The target was KhpA, a bacterial RNA-binding protein, and the binder was an antibody Fv. All structures and outcomes here came from computer prediction, so real binding may differ.

Target sequence: MKTLVEHIAMALVDHPDDVRVSEHDDGHSLHIELSVHPDDMGKVIGKQGRTAKALRSVVYAAATKQKRRVRLDIID

Starting heavy and light chains: VH: QVHLVQSGAEVKKPGASVKVSCKASGYTFTSHYIHWVRQAPGQRLEWMGWIFPFDGETRYSQKFQDRVTITRDTSASTAYMELSSLRSEDTAVYYCALGLSVMPGDIFDIWGQGTMVTVSS VL: DIVMTQSPDSLAVSLGERATINCKSSQNLFNSDNDINLLAWYQQKPGQPPKLLFYGASDRESGVPDRFSGSGSGTDFTLTISSLQAEDVAVYYCHQNSELPSTFGGGTKVEIK

Structure prediction before any mutation:
Amino acid sequence: MKTLVEHIAMALVDHPDDVRVSEHDDGHSLHIELSVHPDDMGKVIGKQGRTAKALRSVVYAAATKQKRRVRLDIID
Amino acid sequence: QVHLVQSGAEVKKPGASVKVSCKASGYTFTSHYIHWVRQAPGQRLEWMGWIFPFDGETRYSQKFQDRVTITRDTSASTAYMELSSLRSEDTAVYYCALGLSVMPGDIFDIWGQGTMVTVSS
Amino acid sequence: DIVMTQSPDSLAVSLGERATINCKSSQNLFNSDNDINLLAWYQQKPGQPPKLLFYGASDRESGVPDRFSGSGSGTDFTLTISSLQAEDVAVYYCHQNSELPSTFGGGTKVEIK
Repeated sequence: MKTLVEHIAMALVDHPDDVRVSEHDDGHSLHIELSVHPDDMGKVIGKQGRTAKALRSVVYAAATKQKRRVRLDIID
Repeated sequence: QVHLVQSGAEVKKPGASVKVSCKASGYTFTSHYIHWVRQAPGQRLEWMGWIFPFDGETRYSQKFQDRVTITRDTSASTAYMELSSLRSEDTAVYYCALGLSVMPGDIFDIWGQGTMVTVSS
Repeated sequence: DIVMTQSPDSLAVSLGERATINCKSSQNLFNSDNDINLLAWYQQKPGQPPKLLFYGASDRESGVPDRFSGSGSGTDFTLTISSLQAEDVAVYYCHQNSELPSTFGGGTKVEIK
């Protein structure tokens, strides 16, 4: 999951070197946190959250193969 | 621990407005939709609208579009739902809810405790 | 809007017996992009908010007992309680999340006979 989210986020942003992804399993779900340069927040979120929703859909498709519940936070 | 904590019960007269708050904690407030859903006594749940807190954009059910306003205060991690021109049929419990897990479509795995709004003359 | 129709409206079942709740949608809820039916089940007890039981029609939420199962696809869905317990007395709702406005069924009240 971590590498997938990193790859997509780096392709969306102007500051790919500032992309940070952490991955933590809390026993119920896999918690993924994505951080980007503040100027790039709009690029990963998108208008009305549409880009964030699309990113979550891709993560869902990958998580289904692993039969895992996943949580994705785009942290500010 | 993820929580949605709503403001207390309200009693209103017809024609008034009500504003219900929903304070969120335990997740990144700006990156998840907040939905509002109501339930009149003994009736089914009814979706009212959502807000995306990052940009404050909203989507409303056509039924409520003329009377509902959903807002947020990102510094307080709080969403608000205001319903104007209240009628007796607006008597209901009002919930805020969110989908925290990545899923297609919005499922509501986290709910506020509900706010009873009573409209009587 | 997608109309969600539940049956029966109420159901009285003896402790330890099977309870079966049906939900029918006016439109196909299968999402081909994600290969999932966009249907959820909620349990609601008096004075409480709804509690998510199932998503994707058949995927169990964490902490939901094994006696609950969700099944069906397309337009026809079923929630089954294989051996009713006292704590299962509640109203159960199906919910489509395929398109806005998302809509709920009318509910099925489950009681002990």

Numbering runs sequentially along each chain rather than following an antibody scheme. The site on the target spanned a helical region and its adjoining loop, from M41 to A61, and a strand with its flanking residues, from R69 to D76. It mixed basic and acidic side chains with hydrophobic patches and exposed backbone.

## Mutant 1: heavy-chain S31H

The thing to know about S31H is that it greatly weakened the predicted interaction. In CDR-H1, the serine had packed against target I74 while its backbone hydrogen-bonded to target R56. With histidine, the complex could not be modelled reliably, perhaps because the ring needed more room than the site offered.

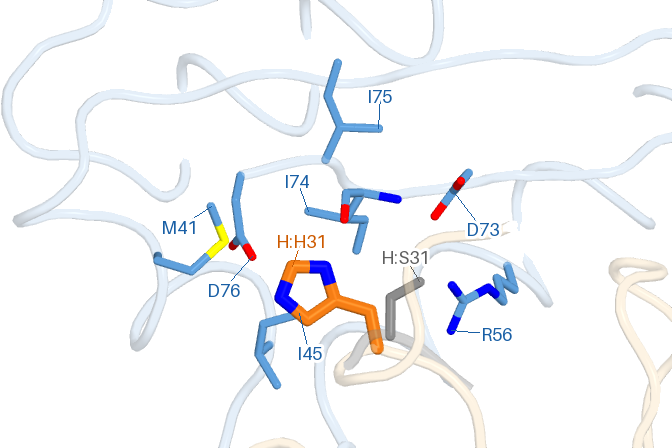
Heavy-chain S31H near target R56 and I74, with the old side chain gray, the new one orange and target residues blue. These views use one predicted model apiece and draw its polar contacts as dashes; the discussion ignores those that don't recur across predictions.

## Mutant 2: heavy-chain Y33W

Y33W was computed to be unfavorable for binding. This CDR-H1 tyrosine had hydrogen-bonded to the backbone of target Q48, whereas tryptophan only grazed target Q48, G49, K53 and R56. A larger aromatic ring apparently could not replace a well-placed hydroxyl.

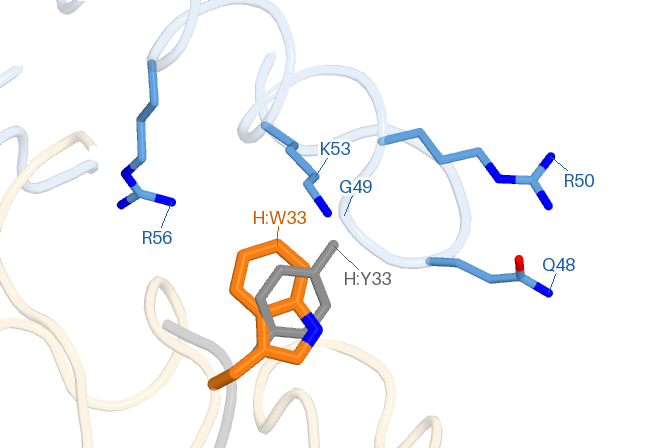
Heavy-chain Y33W with target Q48, G49, K53 and R56.

## Mutant 3: heavy-chain Y33T

As for Y33T, predicted binding suffered. Threonine made no lasting contact with the target, and heavy-chain F54 lost its packing against target G42. Threonine has a hydroxyl too, but probably lacked the reach to deliver it to the backbone of target Q48.

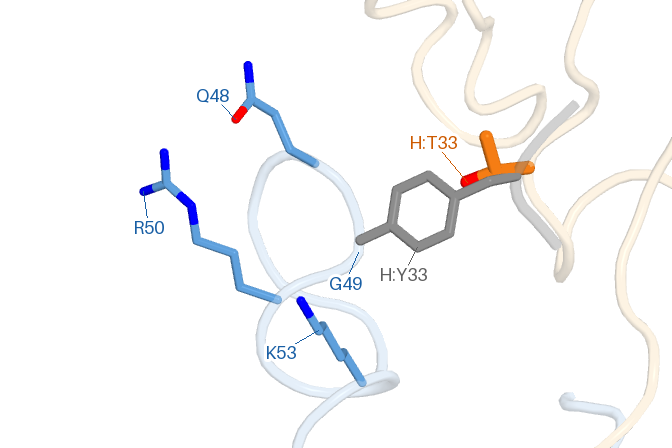
Heavy-chain Y33T with target Q48, G49, R50 and K53.

## Mutant 4: heavy-chain S101R

S101R left predicted affinity far below that of the running best. The CDR-H3 serine had hydrogen-bonded to target R69. Arginine packed against that residue instead, bringing positive charges together, and repulsion was a likely cause of the drop. Heavy-chain H32 also lost its contacts with target R56 and traded packing on target D73 for a hydrogen bond.

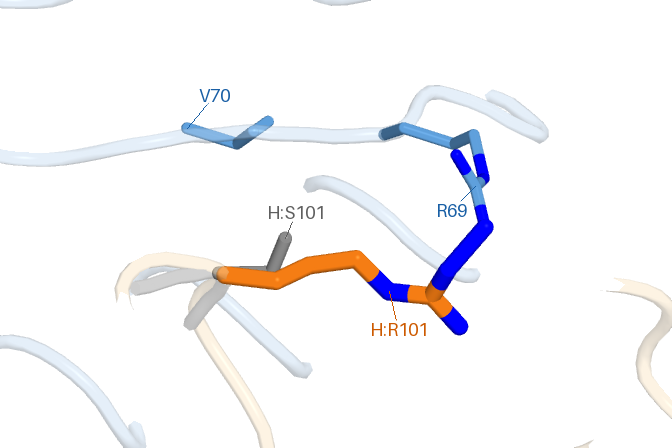
Heavy-chain S101R with target R69 and V70.

## Mutant 5: heavy-chain S31V

The S31V mutant's modelled affinity fell sharply. Valine kept the serine's contacts with target R56 and I74 and added packing against target I45. Its neighbors paid for this: heavy-chain T28 lost its packing on target D73, T30 its hydrogen bond to target D76, and H32 its packing on target R56. Together with S31H, this suggested that anything bulkier than serine disturbed the seating of CDR-H1.

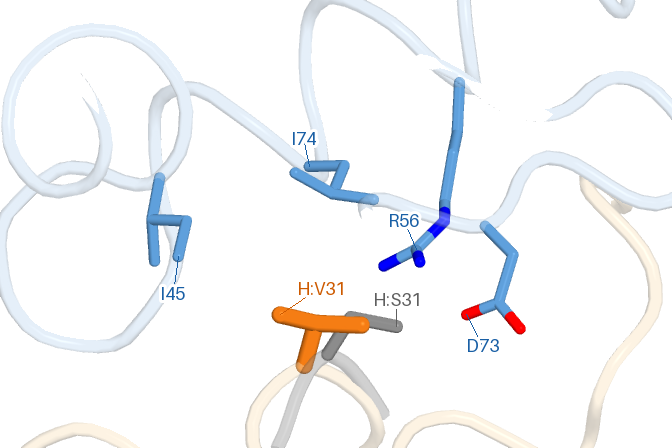
Heavy-chain S31V with target I45, R56, D73 and I74.

## Mutant 6: heavy-chain L100I

The thing to know about L100I is that it strengthened the predicted interaction, and this mutant became the running best. Both leucine and isoleucine packed against target R71 from CDR-H3, so the visible gains lay elsewhere. The backbone of heavy-chain T28 now hydrogen-bonded to target D73, T30 packed on target D76, and S31 hydrogen-bonded to the backbone of target I74.

Heavy-chain F54 lost contact with target G42, and light-chain S62 lost a hydrogen bond to target H28. Isoleucine branches closer to the backbone, which may have helped neighboring CDR-H1 settle along the target strand.

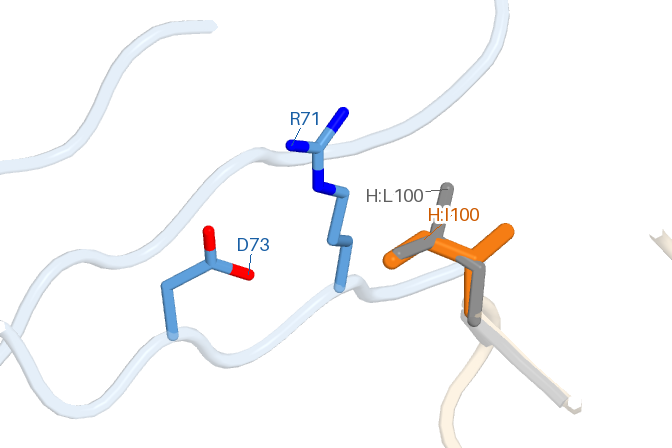
Heavy-chain L100I with target R71 and D73.

## Mutant 7: heavy-chain Y27Q

Y27Q, made on the new running best, was predicted to be highly unfavorable. Tyrosine and glutamine alike only brushed target R71 and D73. However, the flanking residues lost their hydrogen bonds, heavy-chain G26 to target R71 and T28 to target D73. The aromatic ring probably supported the shape of CDR-H1, a role that a list of target contacts would miss.

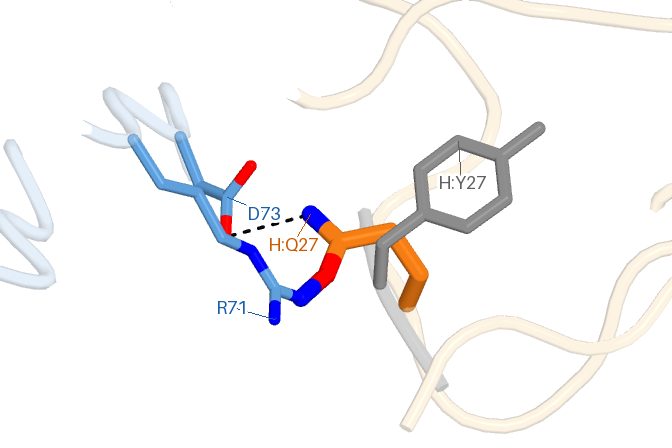
Heavy-chain Y27Q with target R71 and D73.

## Mutant 8: heavy-chain P104A

With P104A, predicted binding suffered badly. Alanine still packed against target Y60, as the CDR-H3 proline had. Farther away, heavy-chain Y33 gained contact with target K53, but T28 lost its hydrogen bonds to target D73 and T30 its packing on target D76. Proline restricts the backbone, so removing it may have loosened CDR-H3 and shifted the fit.

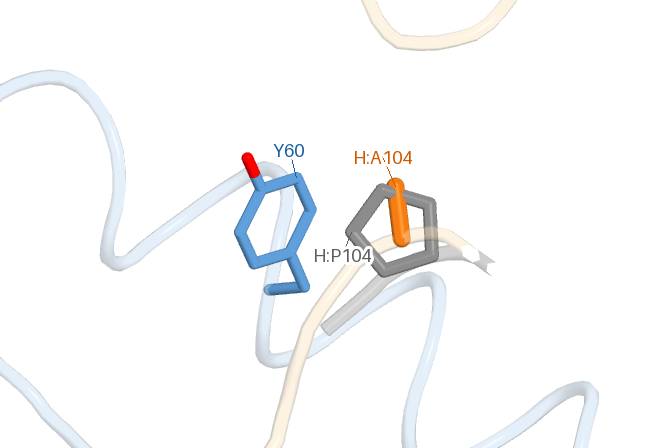
Heavy-chain P104A with target Y60.

## Mutant 9: heavy-chain H32G

H32G put computed affinity far below that of the running best. This CDR-H1 histidine had packed against target R56 and D73 and hydrogen-bonded to target R56 and the backbone of L72. Glycine kept none of this, and heavy-chain T28 also lost its hold on target D73. New packing elsewhere did not compensate, probably because the polar ring had tied the target's helix and strand to the antibody at one spot.

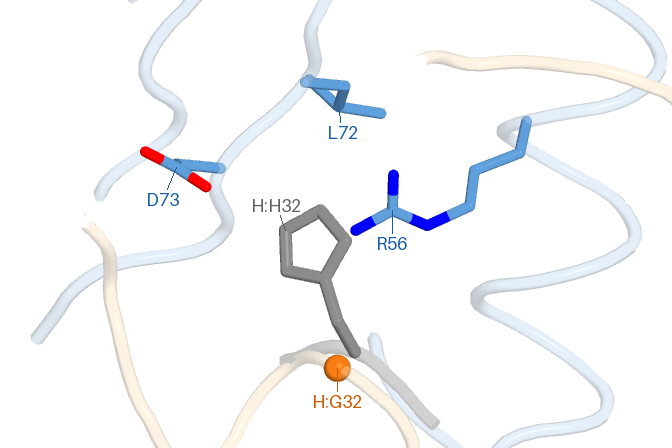
Heavy-chain H32G with target R56, L72 and D73.

## Mutant 10: heavy-chain D109G

The D109G mutant's predicted affinity decreased steeply. The CDR-H3 aspartate had formed a salt bridge with target R69, and with glycine no trustworthy bound arrangement emerged. Losing the negative charge was a plausible cause, although glycine may also have made the base of the loop too flexible.

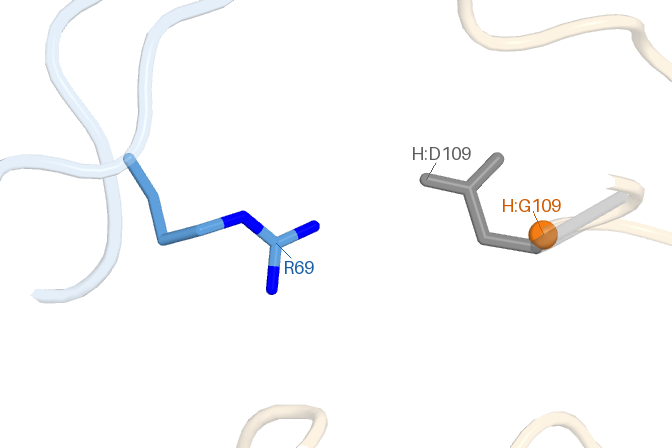
Heavy-chain D109G laid onto the earlier design's pose, with target R69.

## Mutant 11: heavy-chain F54I

The thing to know about F54I is that it severely weakened the modelled interaction. From CDR-H2, phenylalanine had covered target M41 and I45, but isoleucine reached only I45. Heavy-chain T28 also lost a hydrogen bond to target D73, and T30 let go of target D76. This hydrophobic patch seemed to need the breadth of a ring.

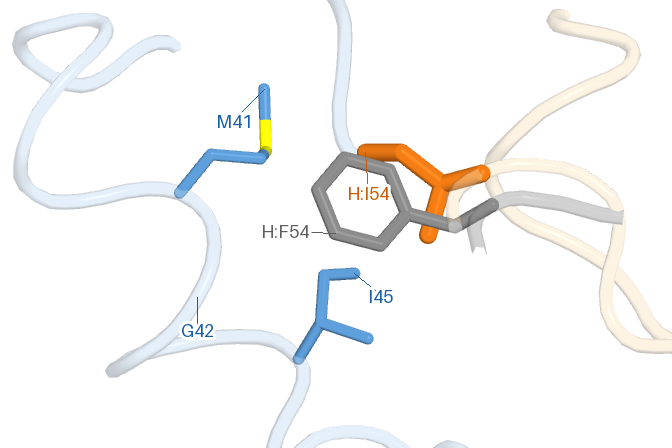
Heavy-chain F54I with target M41, G42 and I45.

## Mutant 12: heavy-chain P104V

P104V was predicted to be unfavorable, though less so than P104A. Valine kept the packing against target Y60 and no other contact changed, so the contacts did not explain the loss. Its branched side chain may have supplied some of the bulk and stiffness of proline that alanine lacked.

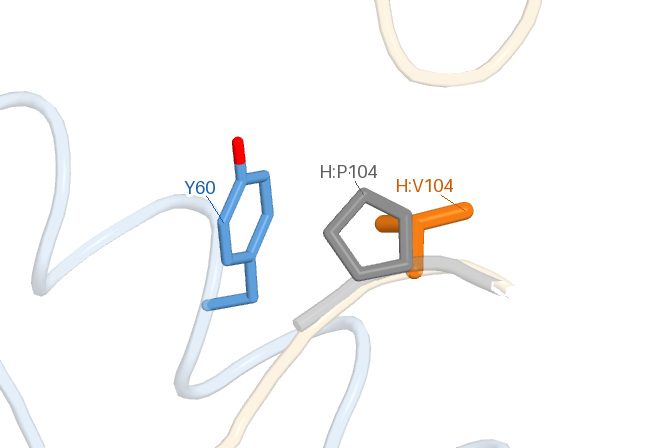
Heavy-chain P104V with target Y60.

## Mutant 13: light-chain E61D

On the matter of E61D, computed binding suffered greatly. The aspartate kept the salt bridge that this CDR-L2 glutamate had made with target R69. Across the interface, heavy-chain T28 gained packing on target I75, but T30 lost its contacts with target D76. Reaching the arginine with a shorter side chain may have pulled the partners out of alignment.

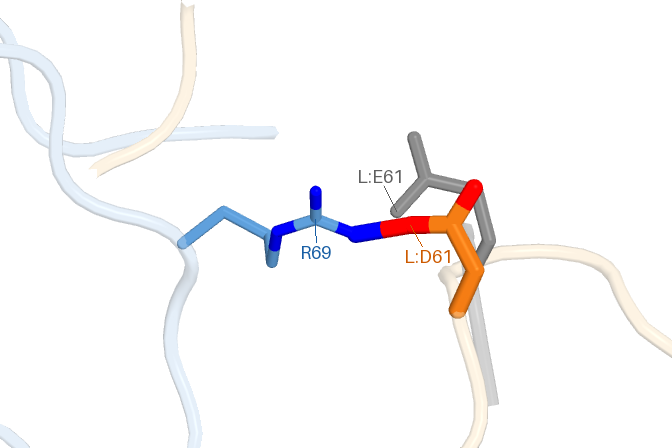
Light-chain E61D with target R69.

## Mutant 14: heavy-chain D55Y

D55Y raised predicted affinity above that of the running best and was carried forward alongside L100I. The CDR-H2 aspartate had hydrogen-bonded to the backbone of target Q48, while tyrosine only skimmed target G42, I45 and G46. Heavy-chain E57 took over the bond to Q48, and heavy-chain F52 stopped packing on that residue.

The tyrosine's own contacts hardly explained the gain. Removing a negative charge close to heavy-chain E57 may have let the glutamate settle against the target loop.

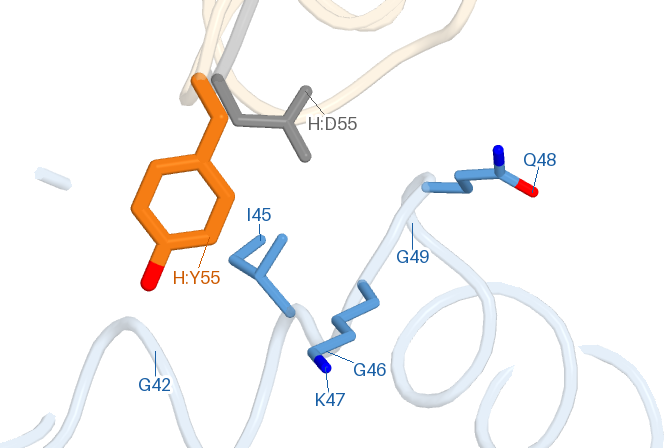
Heavy-chain D55Y with target G42, I45, G46 and Q48.

## Mutant 15: light-chain E61D

With the running best now carrying D55Y, the E61D mutant's predicted affinity dropped sharply. Glutamate had still paired with target R69, but this time aspartate yielded no dependable model of the complex. A large loss in both backgrounds suggested that side-chain length mattered as well as charge.

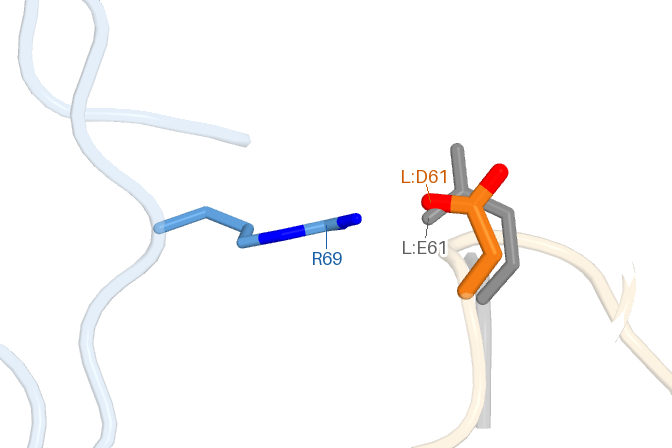
Light-chain E61D laid onto the earlier design's pose, with target R69.

## Mutant 16: light-chain E61W

The thing to know about E61W is that it greatly weakened the expected interaction. Tryptophan replaced the salt-bridge partner of target R69 with a bulky neutral ring, and the binding arrangement became too uncertain to interpret. Taken with the aspartate results, this pointed to a need for both the charge and the reach of glutamate.

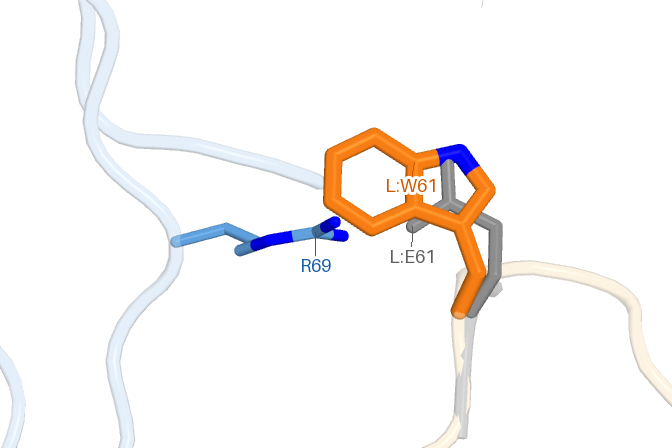
Light-chain E61W laid onto the earlier design's pose, with target R69.

## Mutant 17: heavy-chain G105P

G105P had essentially no effect on predicted binding and was not kept. The CDR-H3 glycine had made no stable target contact, whereas proline packed against target K53, as heavy-chain Y33 now did too. Target Y60 lost light-chain N34 but gained packing from light-chain Y55 and a hydrogen bond from light-chain D59. The loop seemed to tolerate proline here, but the added contacts brought no net benefit.

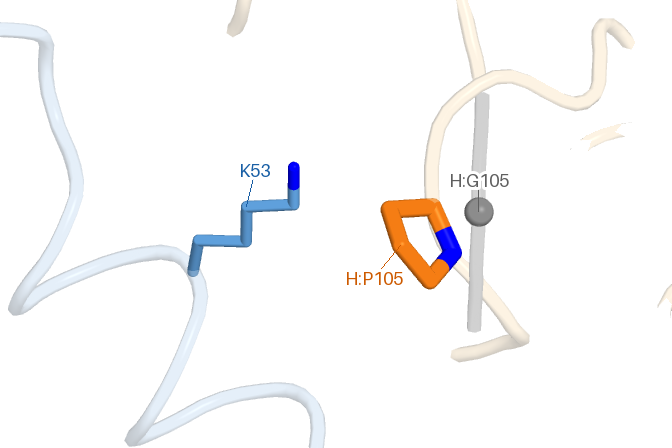
Heavy-chain G105P with target K53.

## The final design and what the target wanted

The best design carried heavy-chain L100I and D55Y. It was predicted to bind far better than the starting antibody, with a confidently modelled interface.

Final heavy and light chains: VH: QVHLVQSGAEVKKPGASVKVSCKASGYTFTSHYIHWVRQAPGQRLEWMGWIFPFYGETRYSQKFQDRVTITRDTSASTAYMELSSLRSEDTAVYYCALGISVMPGDIFDIWGQGTMVTVSS VL: DIVMTQSPDSLAVSLGERATINCKSSQNLFNSDNDINLLAWYQQKPGQPPKLLFYGASDRESGVPDRFSGSGSGTDFTLTISSLQAEDVAVYYCHQNSELPSTFGGGTKVEIK

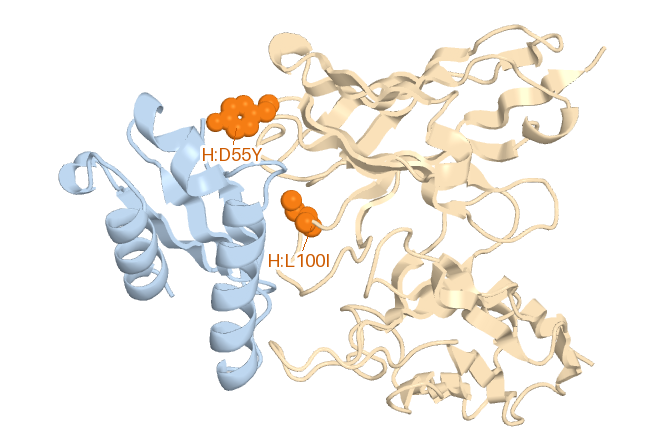
The final complex, with the target pale blue, the binder pale orange and the side chains of heavy-chain L100I and D55Y as orange spheres.

Along the target strand, the predictions favored a closely seated CDR-H1. Heavy-chain G26, T28 and T30 hydrogen-bonded to target R71, D73 and D76, supported by aromatic Y27, small S31 and the polar ring of H32. In heavy-chain CDR-H3, isoleucine was preferred to leucine at position 100, and proline did best at 104, against target Y60. Heavy-chain V102, never mutated, packed between helix and strand and paired its backbone with target V70.

The target's hydrophobic M41 and I45 favored an aromatic ring at heavy-chain 54. The loop around target Q48 favored hydrogen bonds to its backbone from heavy-chain Y33 and E57, with tyrosine preferred to aspartate at heavy-chain 55. Near target R69, the predictions favored acidic residues: glutamate at light-chain 61 and aspartate at heavy-chain 109, although only the glutamate's salt bridge appeared in the final model.

The changes to avoid, by these predictions, were positive charge beside target R69, extra bulk at heavy-chain 31, a shorter acid at light-chain 61, and removal of the rings that contacted the target or appeared to shape the loops.